The starting design is a 125-residue nanobody modelled against a PqqD family protein from Campylobacterota, with all three of its binding loops resting on a mostly helical face. All structures and binding effects here are computed, so experiments might show something different.

Target sequence: MLLNEMIIDENNMAFIPSLGTSYQLNKTAREIIDLLKQGKTKDEIVKIITDETGANWRDVYIDVEDFFQKLKVYGLIQ

Starting nanobody sequence: QVQLVESGGGLVQTGGSLRLSCAASGRTFDISATGWFRQAPGKEREFVSSISRPSGKTFYANSVKGRFTISRDNAKNTVYLQMNSLKAEDTAVYYCAADVFFGIGTPEESDYDYWGQGTQVTVSS

Backbone model:
Amino acid sequence: MLLNEMIIDENNMAFIPSLGTSYQLNKTAREIIDLLKQGKTKDEIVKIITDETGANWRDVYIDVEDFFQKLKVYGLIQ
Amino acid sequence: QVQLVESGGGLVQTGGSLRLSCAASGRTFDISATGWFRQAPGKEREFVSSISRPSGKTFYANSVKGRFTISRDNAKNTVYLQMNSLKAEDTAVYYCAADVFFGIGTPEESDYDYWGQGTQVTVSS
């Protein structure tokens, strides 16, 4: 995963050295990326975000799936 | 980047209705949520409503619940705010804002990276 080389600064600006690309993240997107780097599964991440936000589990699942699709499209995960 | 353009503001009588539009362009694939915020003269900008682009989950400020309805048309990259039963206290500049990559549309202003220029809504008696 190219995600493993991502460097995130104190302002949540993420940089991928091999691609030369940068992404501005918010706090929750940063948290999800950190959880992915720790080896958490999609299902574990959905549970964590659901517990933190109190949002409906199915809505969170759809939003997390969309984020994973964005990561795949940008070549950051498989 | 993402550009946002609001439209549909104007002058309306108390009890009337307006529909605001927020048209997004640029890297619209990145958008995760769109929110509406408003700022009345002499007041801080406040959250009004938001919608998630993927799930369609909505949030509303208590002051607008039951009167305002947010909706989306992902194919047109446009978000709408239907404002019914308008009151004088709804008079404000309304701003569209976009969060990117991940966001469920929380009321936290700092999560939204891109902002429109605003559209004026004036509610007169």
């Amino acid at each position: 995963m190219l995600l493993n080389e991502m460097i995130i600064d104190e302002n949540n600006m993420a940089f991928i050295p091999s691609l030369g690309t940068s992404y501005q993240l918010n706090k929750t997107a940063r948290e999800i990326i950190d959880l992915l780097k720790q080896g958490k599964t999609k299902d574990e991440i959905v549970k964590i975000i659901t517990d933190e936000t109190g949002a409906n589990w199915r809505d969170v699942y759809i939003d997390v799936e969309d984020f994973f699709q964005k990561l795949k499209v940008y070549g950051l995960i498989q | 980047q993402v550009q946002l353009v609001e439209s549909g503001g104007g002058l309306v009588q108390t009890g009337g209705s307006l529909r605001l539009s927020c048209a997004a362009s640029g890297r619209t694939f990145d958008i995760s949520a769109t929110g509406w915020f408003r700022q009345a003269p002499g007041k801080e900008r406040e959250f009004v409503s938001s919608i998630s682009r993927p799930s369609g989950k909505t949030f509303y400020a208590n002051s607008v619940k039951g009167r305002f309805t947010i909706s989306r048309d992902n194919a047109k990259n446009t978000v709408y705010l239907q404002m019914n039963s308008l009151k004088a206290e709804d008079t404000a500049v309304y701003y569209c804002a976009a969060d990117v990559f991940f966001g469920i549309g929380t009321p936290e202003e700092s999560d939204y990276d891109y902002w429109g220029q605003g559209t004026q809504v004036t509610v007169s008696s």

Residues are numbered sequentially along each chain, without an antibody numbering scheme. In the nanobody's CDR1, Arg27, Phe29 and Asp30 gather around target Tyr74. In CDR2, Ser52 and Ser55 hydrogen-bond to target Asp63. In CDR3, Asp99 bonds to target Asn26, Phe101 lies against aromatic side chains, and Phe102 reaches between helices toward target Ala29, Ile32, Ile49, Val64 and Phe67.

Every replacement is in the nanobody, and each variant is compared with the parent, the best design up to that point.

Problem: Does the variant with Lys57 to Met in CDR2 and Gly105 to Ser in CDR3 retain less predicted affinity than the parent?

Solution: Yes, it retains less. Lys57 lies against target Asp59, and the uncharged Met57 also reaches target Ala55 and Val60. Ser105 only grazes target Thr28. The pose shifts, and CDR1 loses its bond from Arg27 to target Tyr74 and the hold of Phe29 on target Lys70. Neither replacement can be blamed alone.

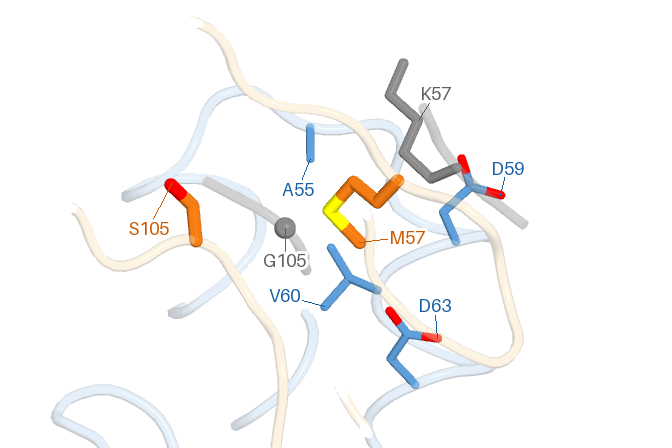
Lys57 to Met and Gly105 to Ser with target Ala55, Asp59, Val60 and Asp63; old side chains are gray, new ones orange and target residues blue. Only one of the repeated predictions is pictured each time, with dashes for its possible hydrogen bonds; a bond that most other predictions lack is treated as absent in the text.

Problem: Do Pro54 to Ile and Ser55 to Leu, both in CDR2, reduce predicted binding?

Solution: Yes, they reduce it greatly, and the variant cannot be placed reliably on the target. In the parent, Pro54 rests on target Asp66 and Ser55 bonds to target Asp63. Leucine has no hydroxyl to offer that carboxylate, and losing proline may loosen the loop.

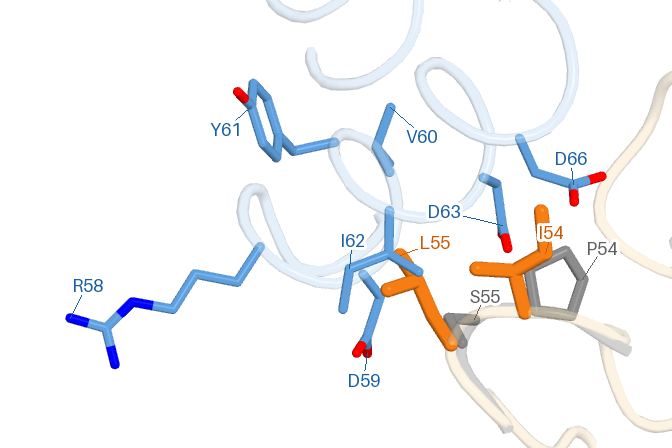
Pro54 to Ile and Ser55 to Leu, laid onto the parent's pose near target Asp59, Ile62, Asp63 and Asp66.

Problem: Suppose Gly105 to Ser and Pro107 to Thr were present in CDR3. Would the nanobody be predicted to bind more poorly?

Solution: Yes, more poorly. Neither original residue holds the target steadily; Ser105 now brushes target Thr53, and Thr107 stays clear. Nanobody Asp30 and Ser32 take over target Lys70 from Phe29, and Arg53 gains a salt bridge to target Asp66. These exchanges do not readily explain the loss.

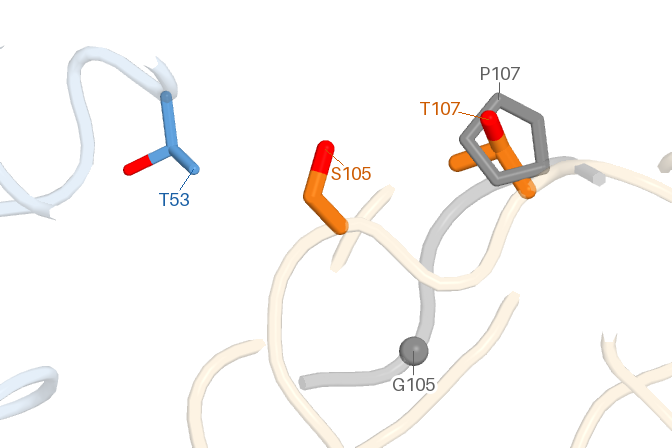
Gly105 to Ser and Pro107 to Thr near target Thr53, with the parent laid onto the new pose.

Problem: A quick check on Phe29 to His in CDR1 with Ser55 to Arg in CDR2: predicted gain, loss or wash?

Solution: A large loss, with no dependable pose. Phe29 covers target Lys70, Val73 and Tyr74 in the parent, a patch that may suit the more polar histidine less. Arginine could complement target Asp59 and Asp63 in charge, but may be too long for the space that Ser55 fills.

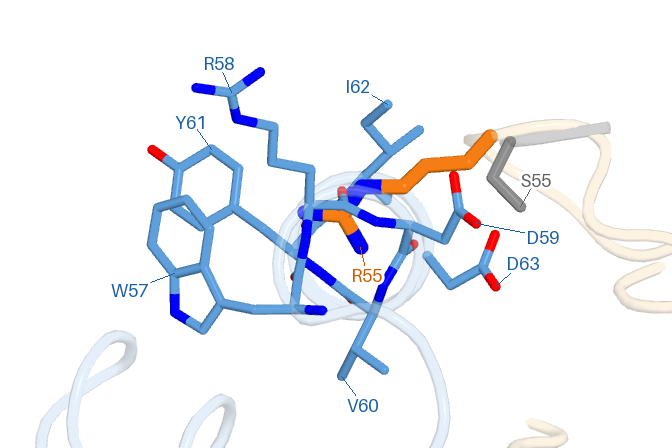
Ser55 to Arg, laid onto the parent's pose near target Asp59, Ile62 and Asp63.

Problem: Statement: Lys57 to Met with Phe102 to Ile in CDR3 would impair predicted recognition of the target. True?

Solution: Not true; recognition is predicted to improve. Met57 extends beyond target Asp59 to Val60 and Asp63. Ile102 gives up target Ile49 but keeps the backbone bond to target Asn26 and the rest of the pocket, including Ala29, Ile32, Val64 and Phe67. Nanobody Asp30 and Ser32 also bond to target Lys70. A compact branched side chain may sit more easily between the helices, though the credit belongs to the pair. Both replacements carry forward.

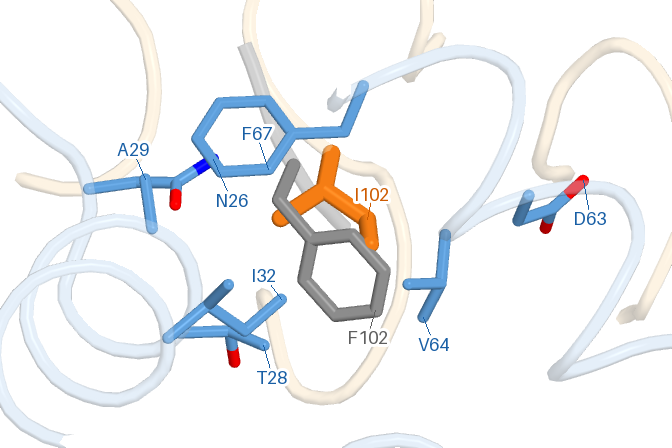
Phe102 to Ile among target Asn26, Thr28, Ala29, Ile32, Asp63, Val64 and Phe67.

Problem: Could Ser52 to Thr in CDR2, with Gly105 to Ser, boost predicted affinity?

Solution: No, it likely reduces binding. Thr52 preserves the hydrogen bond to target Asp63, while Ser105 trades glycine's faint contact with target Lys27 and Thr28 for an equally faint one with Thr53. Target Lys70 loses its bonds to nanobody Ser32 and Val100 and gains one to the Phe101 backbone, suggesting that small changes can unsettle another part of the interface.

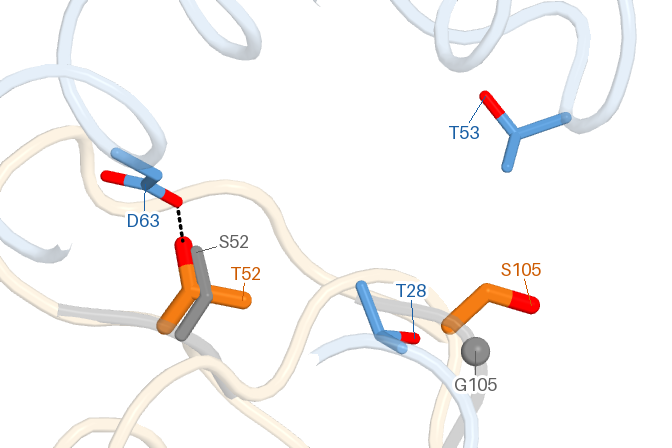
Ser52 to Thr and Gly105 to Ser with target Thr28, Thr53 and Asp63.

Problem: Does the variant with Gly105 to Ser and Thr106 to Val in CDR3 retain less predicted affinity than the parent?

Solution: Yes, far less. Ser105 gains a hydrogen bond to target Thr28, but the backbone of nanobody Ile104 loses its bond to that same residue. Val106 drifts from target Asn26, which threonine skims in the parent, and nanobody Asp111 releases the backbone of target Lys27. The new bond seems to come at the expense of the loop's seating.

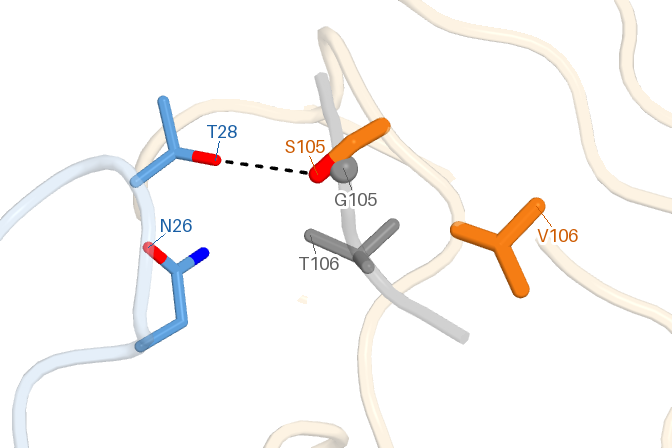
Gly105 to Ser and Thr106 to Val with target Asn26 and Thr28.

Problem: Do Met57 to Lys in CDR2 and Asp99 to Pro in CDR3 reduce predicted binding?

Solution: Yes, sharply, and no trustworthy pose emerges. Lysine at 57 is compatible with a pose in the starting design, so suspicion falls more on Pro99. It cannot reproduce the side-chain bond from Asp99 to target Asn26, and it constrains the backbone at the start of CDR3.

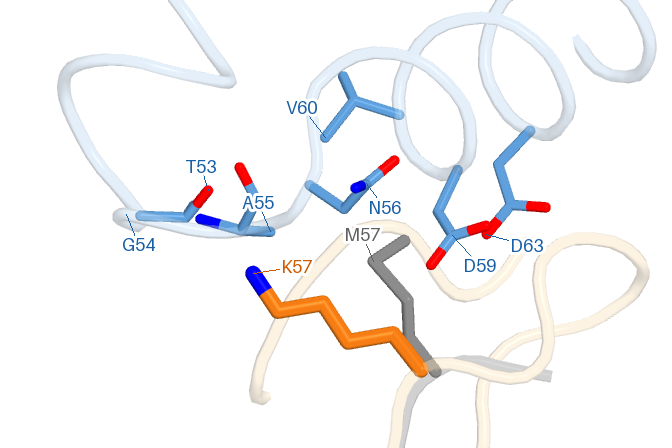
Met57 to Lys, laid onto the parent's pose near target Ala55, Asp59, Val60 and Asp63.

Problem: Suppose Asp99 to Gln and Phe101 to Tyr were present in CDR3. Would the nanobody be predicted to bind more poorly?

Solution: Yes, much more poorly. The longer Gln99 loses the hydrogen bond to target Asn26. Tyr101 keeps target Tyr23 and Phe67 and reaches Tyr74, but leaves Leu25 and Ala29, perhaps because its hydroxyl is unwelcome in that nonpolar recess. The bonds from nanobody Asp30 and Ser32 to target Lys70 also disappear.

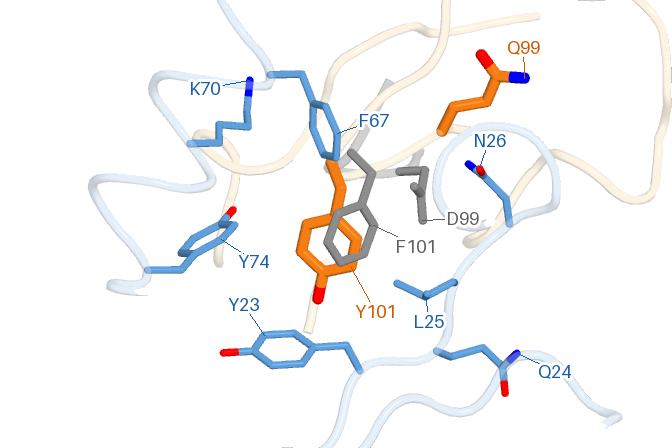
Asp99 to Gln and Phe101 to Tyr with target Tyr23, Leu25, Asn26, Phe67 and Tyr74.

Problem: A quick check on Pro107 to Thr with Asp113 to Ala, both in CDR3: predicted gain, loss or wash?

Solution: A gain. Ala113 gives up the contact Asp113 makes with target Gln24, and Thr107 lightly meets target Lys27. Next door, nanobody Glu108 forms a salt bridge with that lysine. The benefit may be indirect, with the loop settling differently once a rigid proline and a negative charge are gone. Both replacements join the parent.

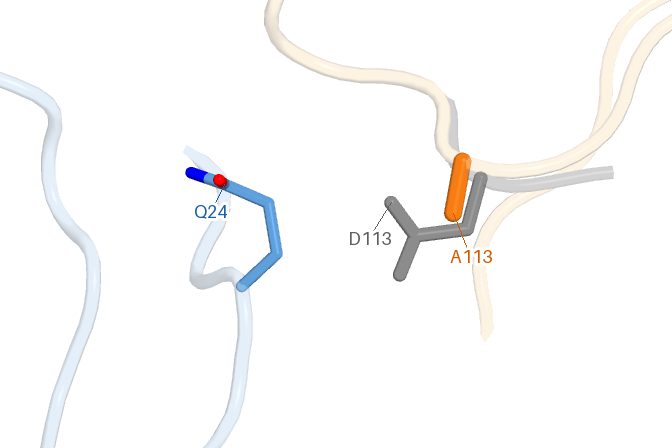
Asp113 to Ala beside target Gln24.

Problem: Statement: on this parent, Gly105 to Ser with Thr106 to Val would impair predicted recognition. True?

Solution: Not true; predicted recognition improves. Where the old residues only skim the surface, Ser105 makes a backbone bond with target Lys27 and Val106 packs against target Asn26. Nanobody Phe101 adds a backbone bond to that asparagine, although the Glu108 salt bridge is lost. The same pair fares badly before Thr107 and Ala113 are present, so its value depends on the surrounding loop. Ser105 and Val106 carry forward.

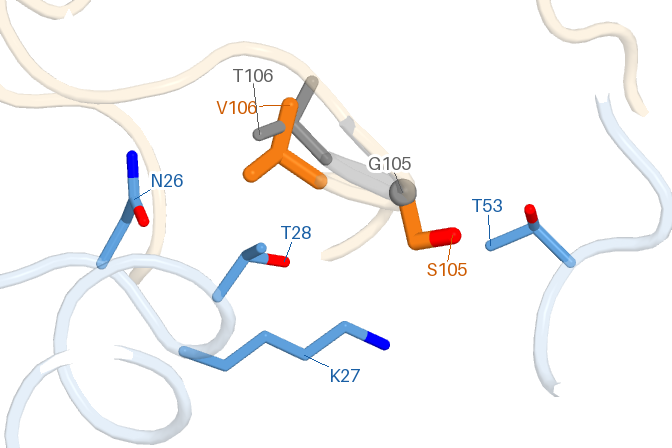
Gly105 to Ser and Thr106 to Val with target Asn26, Lys27, Thr28 and Thr53.

Problem: Could Ser55 to Asp in CDR2, with Phe101 to Tyr, boost predicted affinity?

Solution: No, binding likely falls steeply, and the pose becomes uncertain. Asp55 would put a negative charge beside target Asp59 and Asp63, where serine offers a hydrogen bond. Tyr101 would bring a hydroxyl to the ring that sits among target Tyr23, Leu25, Ala29, Phe67 and Tyr74. Either could contribute.

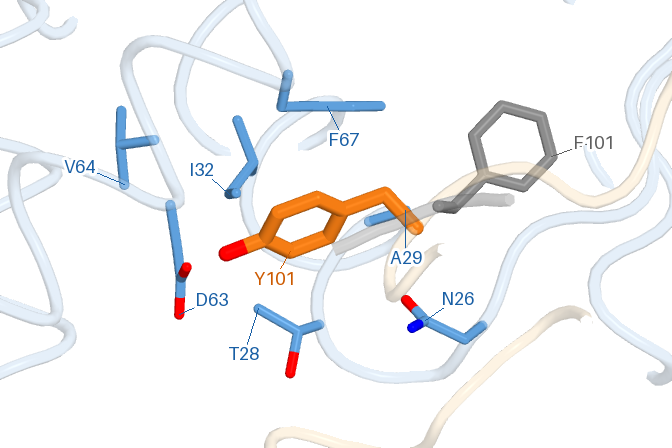
Phe101 to Tyr with target Asn26, Ala29, Ile32 and Phe67.

Problem: Does the variant with Asp30 to Thr in CDR1 and Ser105 to Tyr in CDR3 retain less predicted affinity than the parent?

Solution: No, it retains about the same, and the parent stays. Thr30 keeps the bond to target Lys70, which runs through the backbone and so need not depend on aspartate. Tyr105 loses the backbone bond to target Lys27 and lies loosely by Lys27, Thr28 and Thr53, apparently with room to spare.

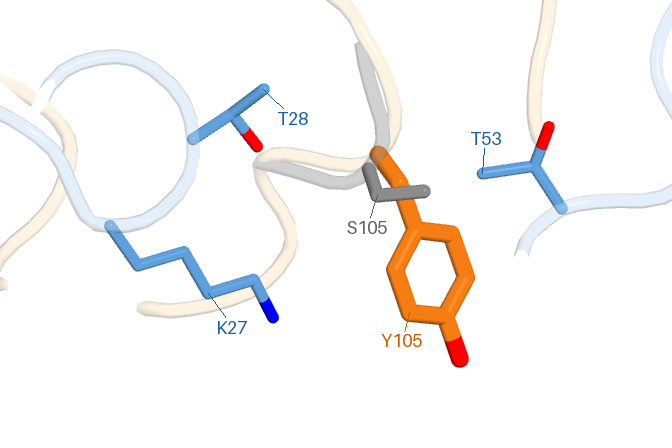
Ser105 to Tyr near target Lys27, Thr28 and Thr53.

Problem: Do Ser52 to Arg and Pro54 to His in CDR2 reduce predicted binding?

Solution: Yes, heavily. Arg52 turns the hydrogen bond with target Asp63 into a salt bridge, while His54 keeps target Ile62 and Asp66 but leaves Asp63. Nanobody Ser55 loses target Asp59, and Asp30 and Ser32 let go of target Lys70 as CDR1 rearranges. The added bulk probably costs more in fit than the charge pair returns.

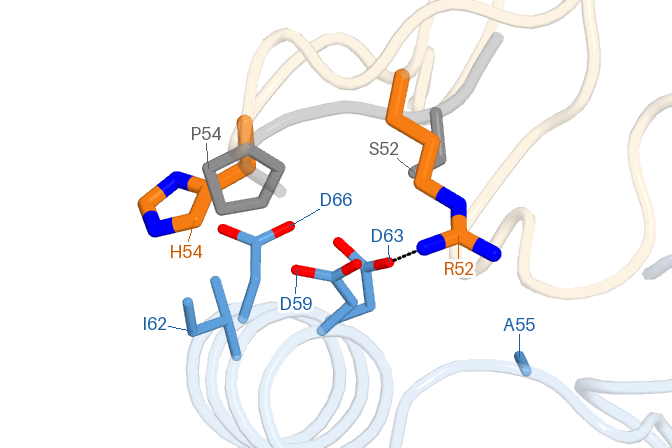
Ser52 to Arg and Pro54 to His with target Asp59, Ile62, Asp63 and Asp66.

Problem: Suppose Asp99 to Thr and Ile102 to Met were present in CDR3. Would the nanobody be predicted to bind more poorly?

Solution: Yes, far more poorly. Thr99 still bonds to target Asn26, and Met102 occupies the same pocket but misses target Val64. Nanobody Ser32 and Val100 lose target Lys70, and Val100 takes over from Phe101 in bonding to target Asn26. Flexible methionine may position the loop less firmly than isoleucine, although Thr99 could share the blame.

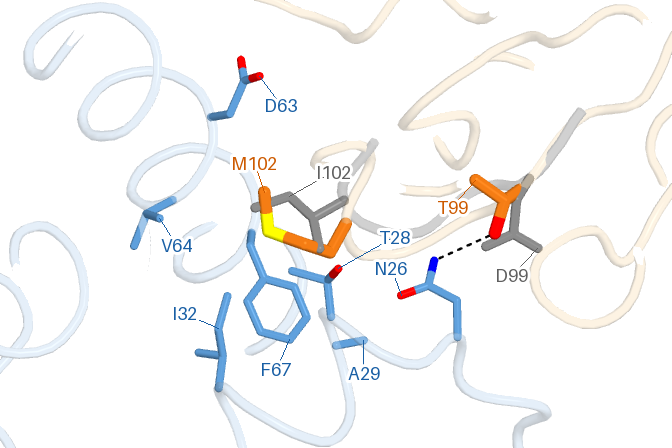
Asp99 to Thr and Ile102 to Met with target Asn26, Ala29, Ile32, Val64 and Phe67.

Problem: A quick check on Val100 to Ile with Asp111 to Ala in CDR3: predicted gain, loss or wash?

Solution: A large loss. Ile100 preserves the backbone bond to target Lys70. Ala111 still touches target Asn26, but it loses target Lys27, having no carboxylate to bond to its backbone. Nanobody Phe101 also loses target Tyr74 and its bond to target Asn26, which suggests that Asp111 helps brace the loop.

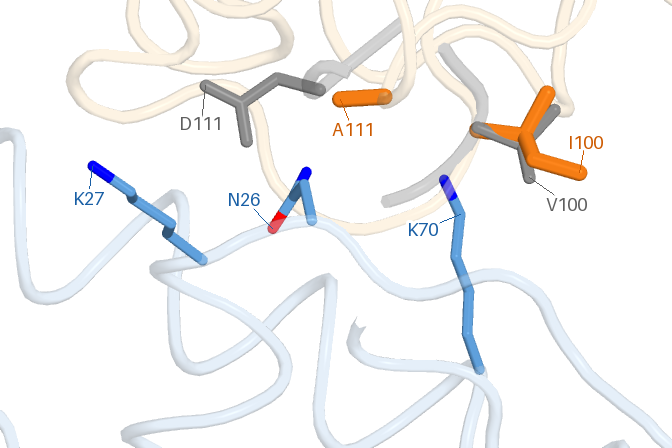
Val100 to Ile and Asp111 to Ala with target Asn26, Lys27 and Lys70.

Problem: Statement: Ile102 to Ser with Ile104 to Arg in CDR3 would impair predicted recognition. True?

Solution: True; predicted recognition is severely impaired, with no credible pose. In the parent, Ile102 fills the pocket between the helices and Ile104 covers target Ile49 and Val60. A small polar residue and a long charged one would be expected to strip away much of this hydrophobic contact.

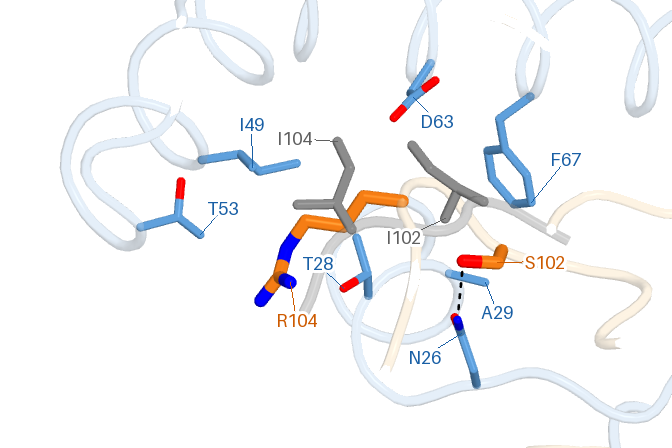
Ile102 to Ser and Ile104 to Arg with target Thr28, Ala29, Ile49, Asp63 and Phe67.

Problem: Could Val106 to Leu with Asp111 to Asn in CDR3 boost predicted affinity?

Solution: No, it likely reduces binding greatly. Both new residues still lie against target Asn26, and Asn111 keeps the bond to the backbone of target Lys27. However, Asn111 no longer packs against that lysine, nanobody Ser105 loses its bond there, and Met57 leaves target Ala55. The missing negative charge or leucine's extra length may matter, but the contacts only partly explain so large a drop.

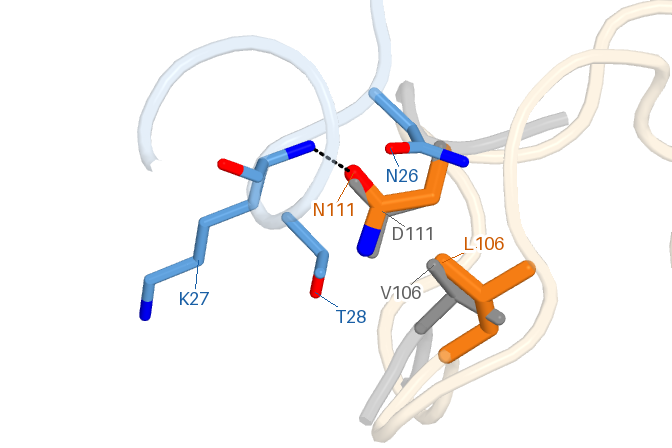
Val106 to Leu and Asp111 to Asn with target Asn26, Lys27 and Thr28.

The best design overall carries Lys57 to Met, Phe102 to Ile, Gly105 to Ser, Thr106 to Val, Pro107 to Thr and Asp113 to Ala. It is predicted to bind far better than the starting design, with a confidently modelled interface.

Final nanobody sequence: QVQLVESGGGLVQTGGSLRLSCAASGRTFDISATGWFRQAPGKEREFVSSISRPSGMTFYANSVKGRFTISRDNAKNTVYLQMNSLKAEDTAVYYCAADVFIGISVTEESDYAYWGQGTQVTVSS

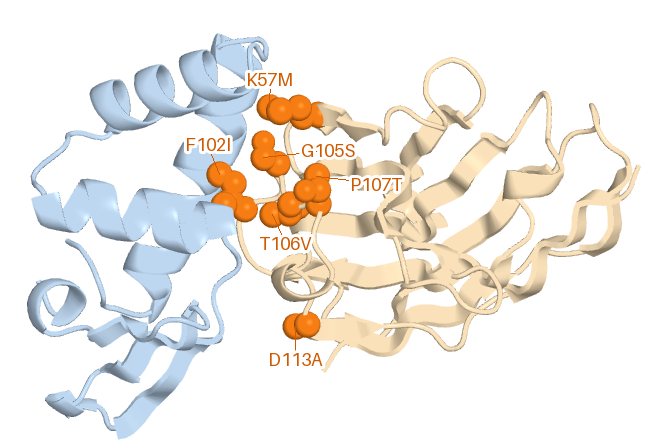
The whole final complex, with the target pale blue, the nanobody pale orange and the side chains that differ from the start as orange spheres.

The predictions favor a hydrophobic CDR3 tip: phenylalanine at 101 against target Tyr23, Leu25 and Phe67, isoleucine at 102 among target Ala29, Ile32 and Val64, and isoleucine at 104 over target Ile49 and Val60. Around it, they favor aspartates at nanobody 99 and 111 bonding to target Asn26 and Lys27, and Ser32 with the backbones of 30 and 100 holding target Lys70. In CDR2, they favor small serines at 52 and 55 facing target Asp63, with Pro54 and Met57 alongside. Serine at 105 and valine at 106 are favored only once Thr107 and Ala113 are in place, while positions 30 and 105 appear to allow some variety.

The predictions argue against bulk at nanobody 52, 54 and 55, negative charge at 55, polar groups at 101, 102 and 104, and giving up either anchoring aspartate. Because the replacements come in pairs, these preferences are inferences, and each may depend on the loop around it.